The starting design is a 94-residue helical minibinder modelled against a HicB family antitoxin of a type II toxin-antitoxin system, from Ligilactobacillus sp. DJ3G5/DJ4M19. Every structure and ranking here comes from computer prediction, not from an assay.

Target sequence, possibly a single domain: MKYTYYAVFHPNADGQVEVTFPELGVATYGENMTDAQREAHDALAGYLLVQEDTHSPIPEPTPREQITADSGDQVIAVTVDTENER

Starting binder: SEEEAEALRRAAAREIREILERFGDRLPDSIRDFLRKLRAFLIQAGSQDLDGPIVDYFDDRFAEHMRDVDPSQAELRGRFGDLRERFREIVRAQ

This is the structural model for those sequences.
Amino acid sequence: MKYTYYAVFHPNADGQVEVTFPELGVATYGENMTDAQREAHDALAGYLLVQEDTHSPIPEPTPREQITADSGDQVIAVTVDTENER
Amino acid sequence: SEEEAEALRRAAAREIREILERFGDRLPDSIRDFLRKLRAFLIQAGSQDLDGPIVDYFDDRFAEHMRDVDPSQAELRGRFGDLRERFREIVRAQ
């Protein structure tokens, strides 16, 4: 099944990029923006696979306009097809 | 501690990435799926405790997949067992 959620990418003082999905309580980080995008995809994919396997609720995506981001943050849509992750 | 648990999670996530890269096409689909799901939970930052149902879910999958690893793949079995022990250490540390 295909899912799309917005993630907020926040560069921190340590040179890492922190990632949060506002509605899912899922957070990760990468060593740079490329790594953080990979980790964001993997974190979302694993979350969705477990929710599907356990028949647990999956929150509706937060609309882009409801997502707040600080200066220097990037808000990027992350798409996962759980059929491709199995 | 939280720092200890975080370090253990990231070490385990690196091990999983190495397994996926080394064995790639030789992994059964079910084991690859399991490793991807486990890695996804291990890389979460600021993550709260793995709760009882999630811990039980992953531990049951470890037991299941240990039985499914071909006995002729001793390296894979050993790394899978080591990974299960790392997972248990992470649970104890949080």
């Amino acid at each position: 099944m295909k899912y799309t959620y917005y993630a907020v990418f926040h560069p921190n003082a340590d040179g890492q990029v922190e990632v949060t999905f506002p509605e899912l309580g899922v957070a990760t980080y990468g060593e740079n923006m490329t790594d953080a995008q990979r980790e964001a995809h993997d974190a979302l994919a694993g979350y969705l696979l477990v929710q599907e396997d356990t028949h647990s609720p999956i929150p509706e995506p937060t609309p882009r306009e409801q997502i707040t981001a600080d200066s220097g943050d990037q808000v990027i849509a992350v798409t996962v097809d759980t059929e491709n992750e199995r | 501690s939280e720092e200890e648990a975080e370090a253990l999670r990231r070490a385990a996530a690196r091990e999983i990435r190495e397994i996926l890269e080394r064995f790639g096409d030789r992994l059964p689909d079910s084991i690859r799926d399991f490793l991807r799901k486990l890695r996804a939970f291990l890389i979460q930052a600021g993550s709260q405790d793995l709760d009882g149902p999630i811990v039980d879910y992953f531990d049951d999958r470890f037991a299941e997949h240990m039985r499914d690893v071909d006995p002729s793949q001793a390296e894979l079995r050993g790394r899978f067992g080591d990974l299960r022990e790392r997972f248990r250490e992470i649970v104890r540390a949080q």

The binder lays its second helix along the target helix that runs through E39, A43, V50 and D53. The loop that follows meets a target strand at A27 and T28. The binder's first helix reaches target Y29 and E39, and its third reaches target D53 and T54. All mutations below are in the binder, and each round is compared with the current lead, initially this design.

What does K37N do? Binder K37, in the second helix, lies against target L49 and V50 and forms a salt bridge with target D53, though it is also near the positive target R86. The variant ranks lower, and its placement on the target is too uncertain to read contacts from. Asparagine is short and neutral, so it probably supplies neither the salt bridge nor lysine's long nonpolar stem.

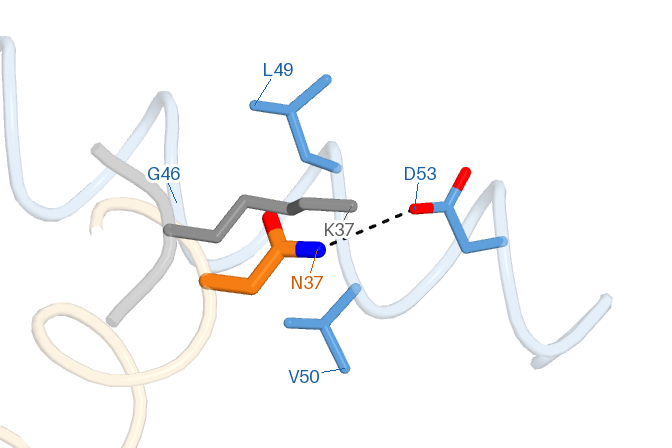
K37N beside target L49, V50 and D53, with the old side chain gray, the new one orange and target residues blue. Only one of the repeated predictions is pictured each time, with dashes for its possible hydrogen bonds; the text goes by what most predictions agree on, which may be fewer bonds.

How does R39D fare? Binder R39, on the same helix, makes salt bridges with target E39 and D42. Aspartate drops the design below the current lead, and no dependable pose emerges. The likely cause is charge reversal, which puts an acid opposite a patch that is already acidic.

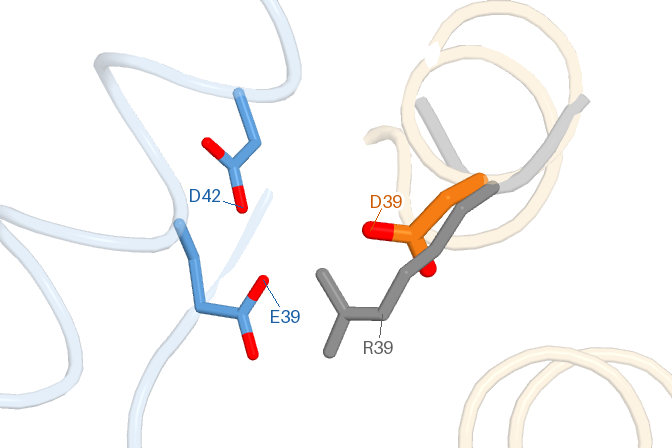
R39D near target E39 and D42, with the variant laid onto the earlier design's pose.

What happens with A45W? In the loop, binder A45 touches target T28 and makes a backbone hydrogen bond with target A27. The ranking stays about level, and the starting design remains the current lead. Tryptophan rests against target A27 without that hydrogen bond, suggesting that the position has room for bulk but gains little from it.

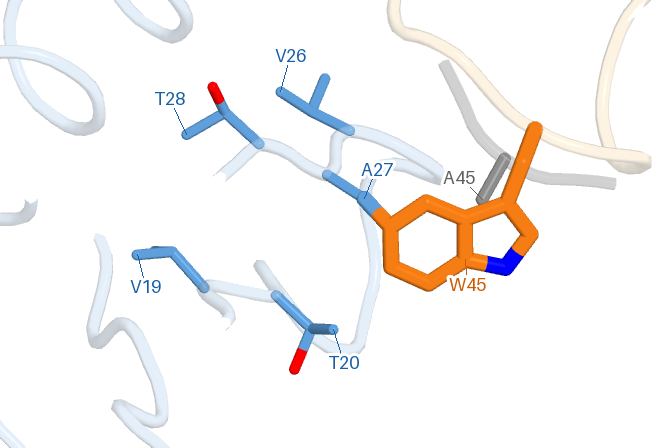
A45W beside target A27 and T28, with the old binder laid onto the new pose.

What comes of pairing I43S with F58N? Binder I43, late in the second helix, touches target E39 and A43 and hydrogen bonds through its backbone to target T28. Binder F58, in the third helix, only grazes target V50. Together the mutations rank lower, leaving the pose uncertain. Both swap a hydrophobic side chain for a smaller polar one, which may weaken the interface or the binder's own fold, but their effects cannot be separated.

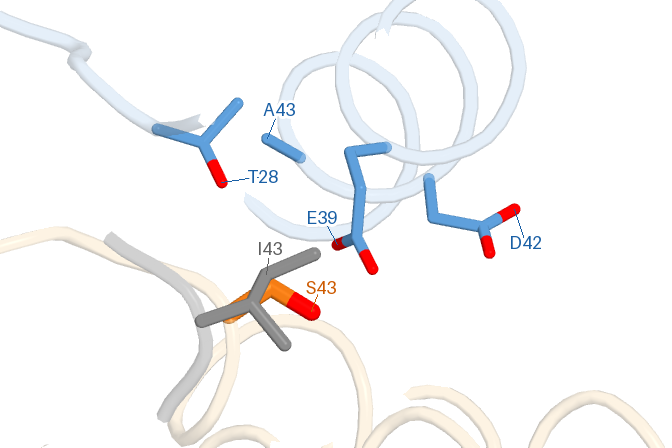
I43S among target T28, E39, D42 and A43.

How does K37T compare? It replaces the binder lysine that spans target L49, V50 and D53. This variant also ranks lower and has no reliable placement. Threonine, like asparagine, lacks reach and charge, and its branching is less suited to a helix. The two results suggest that a long, positive side chain matters here.

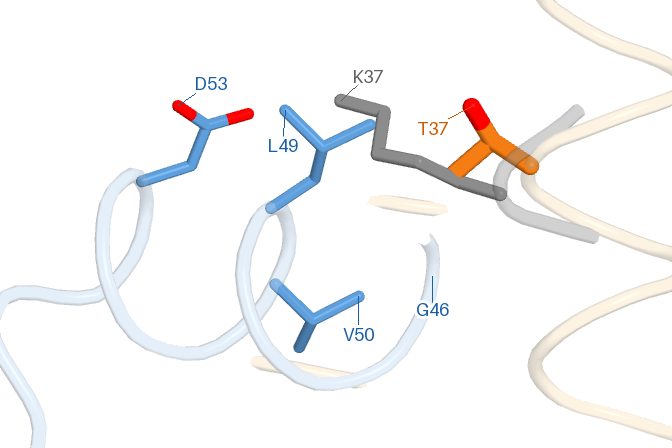
K37T beside target L49, V50 and D53.

What is the effect of A40L? Binder A40, in the second helix, sits against target A43 and G46. Leucine lowers the ranking, and the prediction settles on no clear pose. Alanine and glycine let helices approach closely, so a larger side chain probably holds these two apart.

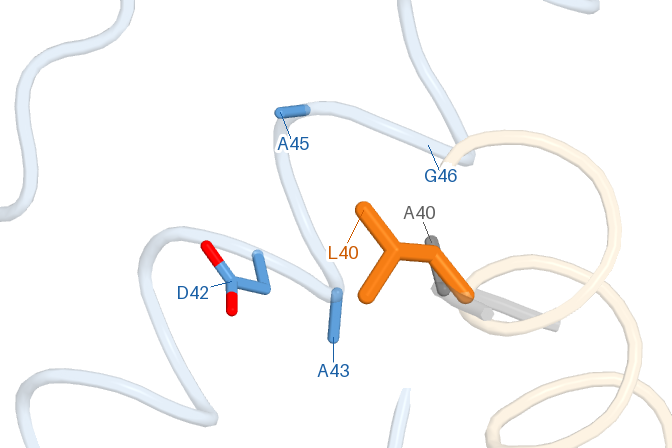
A40L facing target A43 and G46.

What do L20R and Q44M do together? Binder L20, in the first helix, has no lasting contact with the target, while Q44, in the loop, just brushes target G25, V26 and A27. The pair ranks much higher and becomes the current lead. Binder R20 forms a salt bridge with target D42, and binder M44 nestles against target V26 and Y47. Elsewhere, binder R36 gains contacts with target D42 and E85 and binder F41 meets target Y47, while binder A45 loses its backbone bond to target A27. A positive charge by an acid and a flexible hydrophobic side chain by nonpolar groups both make chemical sense, but neither can be credited alone.

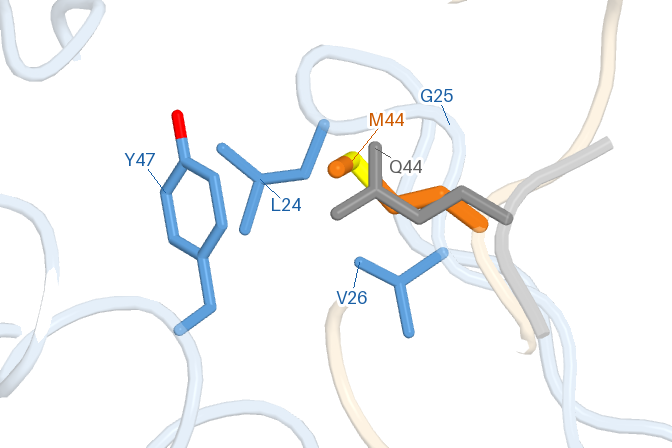
Q44M near target L24, V26 and Y47, with the old binder laid onto the new pose.

Where does F41I leave the design? Binder F41, in the second helix, now touches target Y47 and V50. With isoleucine the design ranks higher, so the current lead now carries L20R, Q44M and F41I. Binder I41 keeps only the contact with target V50. Binder R17 gains packing against target Y29, and binder Y57 loses touch with target V50. The smaller side chain may let the helices settle together better, though the contacts alone do not explain the gain.

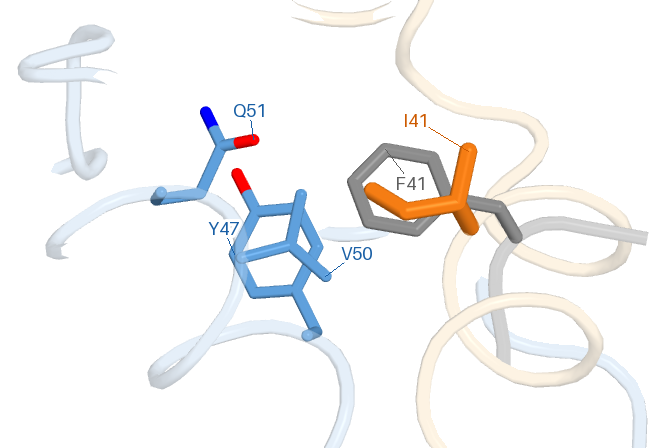
F41I beside target Y47, V50 and Q51.

What does I54N bring? Binder I54, in the third helix, rests on target V50 and T54. The result ranks below the current lead. Asparagine makes a hydrogen bond to target T54 but gives up the packing, and that bond probably does not repay the loss of nonpolar cover over target V50.

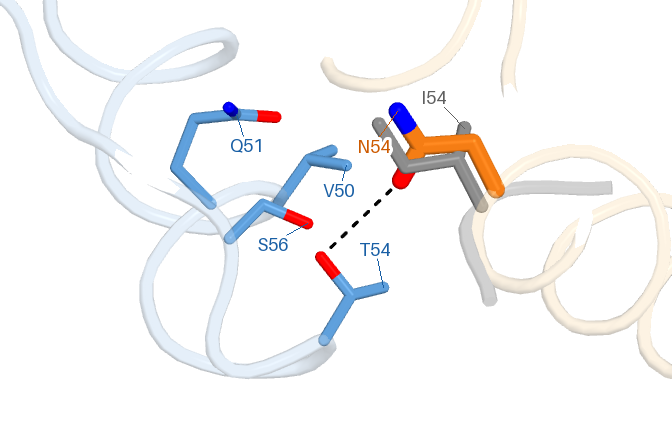
I54N near target V50 and T54.

How do I41F and M44S work as a pair? Binder I41 touches target V50, and binder M44 lies among target L24, V26 and Y47. This combination ranks lower. Phenylalanine regains target Y47, while serine only skims target G25, V26 and A27, and binder I43 shifts from target V26 to A27 and T28. Serine likely leaves the hydrophobic patch unfilled, but the return to phenylalanine, already the lower-ranked choice, could account for the drop by itself.

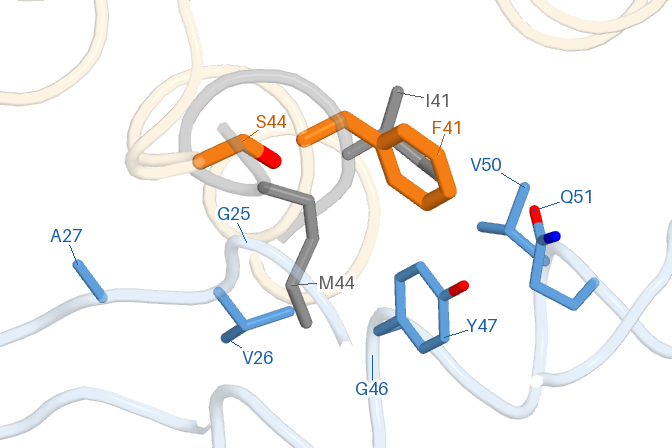
I41F and M44S with target G25, V26, A27, Y47 and V50.

And what if I41F comes with D59E? Binder I41 again starts against target V50, while binder D59, in the third helix, has no regular partner on the target. The ranking comes out lower. Binder F41 touches target Y47, V50 and Q51, and binder E59 stays out of contact. Binder R17 loses its salt bridge to target E39, and binder R39 its hydrogen bond to target T28. Phenylalanine is the likelier cause, given the earlier direct comparison, and its wider reach may disturb contacts elsewhere.

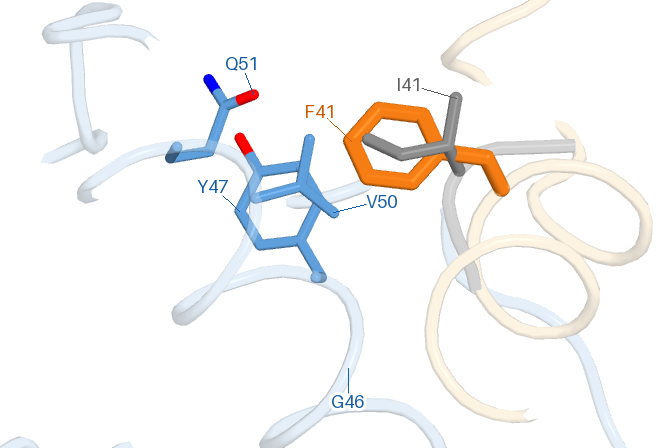
I41F beside target Y47, V50 and Q51.

What follows from R39V with Y57F? In the current lead, binder R39 hydrogen bonds to target T28 and pairs with target E39. Binder Y57, in the third helix, lies against target D53 and T54 and hydrogen bonds to the aspartate. The double mutant ranks lower. Valine makes no steady contact, and phenylalanine keeps the packing but lacks the hydroxyl for the hydrogen bond. Either loss could matter, and the first agrees with the result for R39D.

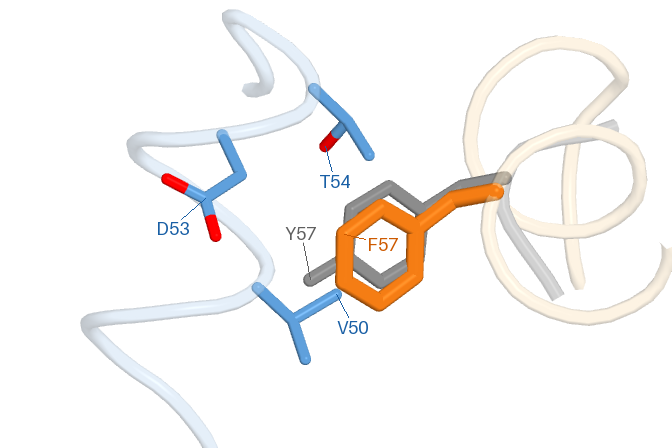
Y57F near target V50, D53 and T54.

How does the design respond to R20L and I54V? Binder R20 pairs with target D42, and binder I54 covers target V50 and T54. It ranks lower than the current lead. Leucine does not engage the target, while valine keeps isoleucine's partners. Salt bridges from binder R36 to target E85 and from binder K37 to target D53 also disappear, although binder I41 and M44 gain packing. Losing the arginine is a plausible cause, but the shorter valine may contribute.

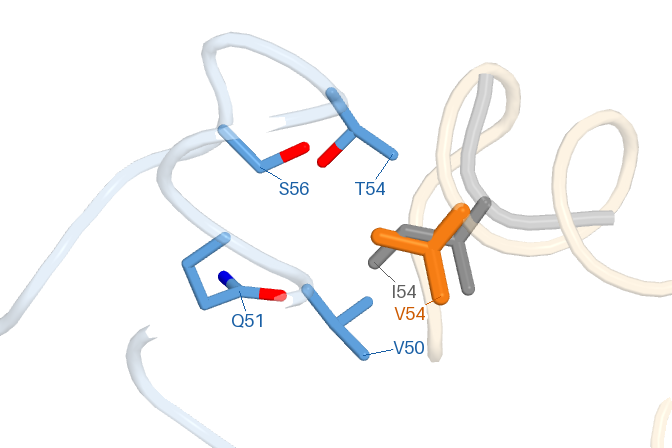
I54V near target V50 and T54.

What about Q48G? Binder Q48 sits in the loop without a persistent target contact. The ranking is essentially unchanged, and the current lead stays. Glycine makes no contact either, though binder I41 picks up target Y47 and binder M44 picks up target F21. The glutamine side chain seems to contribute little to the interface.

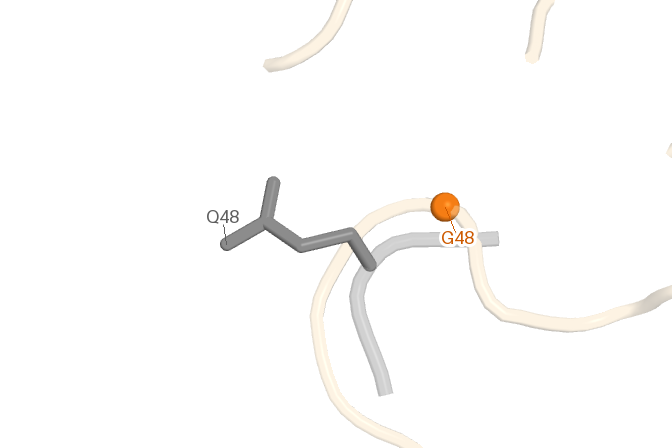
Q48G, with no target residue close enough to be drawn.

What do R17V and R36N change? Binder R17, in the first helix, lies against target Y29, hydrogen bonds to it and pairs with target E39. Binder R36, in the second helix, runs across target D42 and G46 to target E85, where it makes a salt bridge and a backbone hydrogen bond. The variant ranks far lower. Neither replacement keeps a steady contact, and the salt bridge from binder R20 to target D42 goes too. Short, neutral side chains presumably cannot replace arginine's reach and charge, though each mutation's share is unknown.

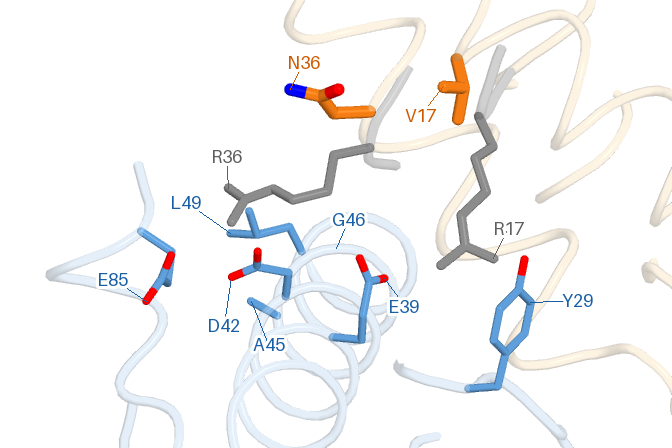
R17V and R36N with target Y29, E39, D42 and E85.

How do A45E and G46H turn out? Binder A45 now touches target G25 and shares a backbone hydrogen bond with it, while its loop neighbor G46 has no steady contact. The pair ranks about the same and is not carried forward. Binder E45 makes its backbone bond with target L24 instead, and binder H46 lightly brushes target G25. Backbone bonding needs no particular side chain, which may explain the tolerance.

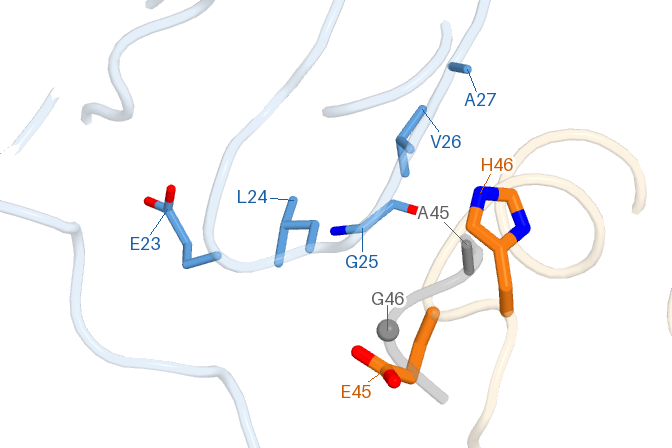
A45E and G46H near target L24 and G25.

The best design overall carries L20R, F41I and Q44M. It ranks far higher than the start, and its interface is predicted with confidence.

Final binder: SEEEAEALRRAAAREIREIRERFGDRLPDSIRDFLRKLRAILIMAGSQDLDGPIVDYFDDRFAEHMRDVDPSQAELRGRFGDLRERFREIVRAQ

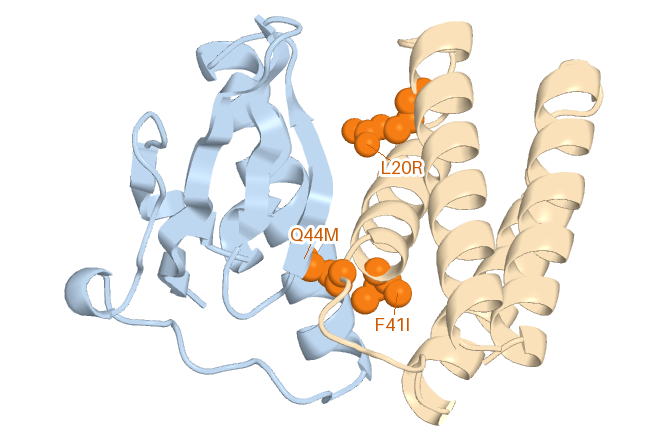
The whole final complex, with the target pale blue, the binder pale orange and side chains that differ from the start as orange spheres.

Against this target, the predictions favor long, positive side chains facing its acids: binder R17 and R39 at target E39, R20 at target D42, R36 at target E85 and K37 at target D53. Single mutations support positions 37 and 39, while the evidence for the others comes from pairs.

Alongside those charges, the predictions favor nonpolar side chains of fitting size. Binder position 40 does better with alanine than leucine against target A43 and G46, and position 41 with isoleucine than phenylalanine at target V50. Position 54 prefers isoleucine to asparagine over target V50 and T54. Binder I43 and M44 cover target V26, with the methionine also reaching target L24 and Y47, and binder Y57 hydrogen bonds to target D53, though none of these was changed alone. Binder loop positions 45, 46 and 48 tolerate the substitutions tried. For stronger predicted binding, avoid acids or short neutral residues opposite the target's acids, bulk where the helices meet closely, and small polar residues over its hydrophobic patches.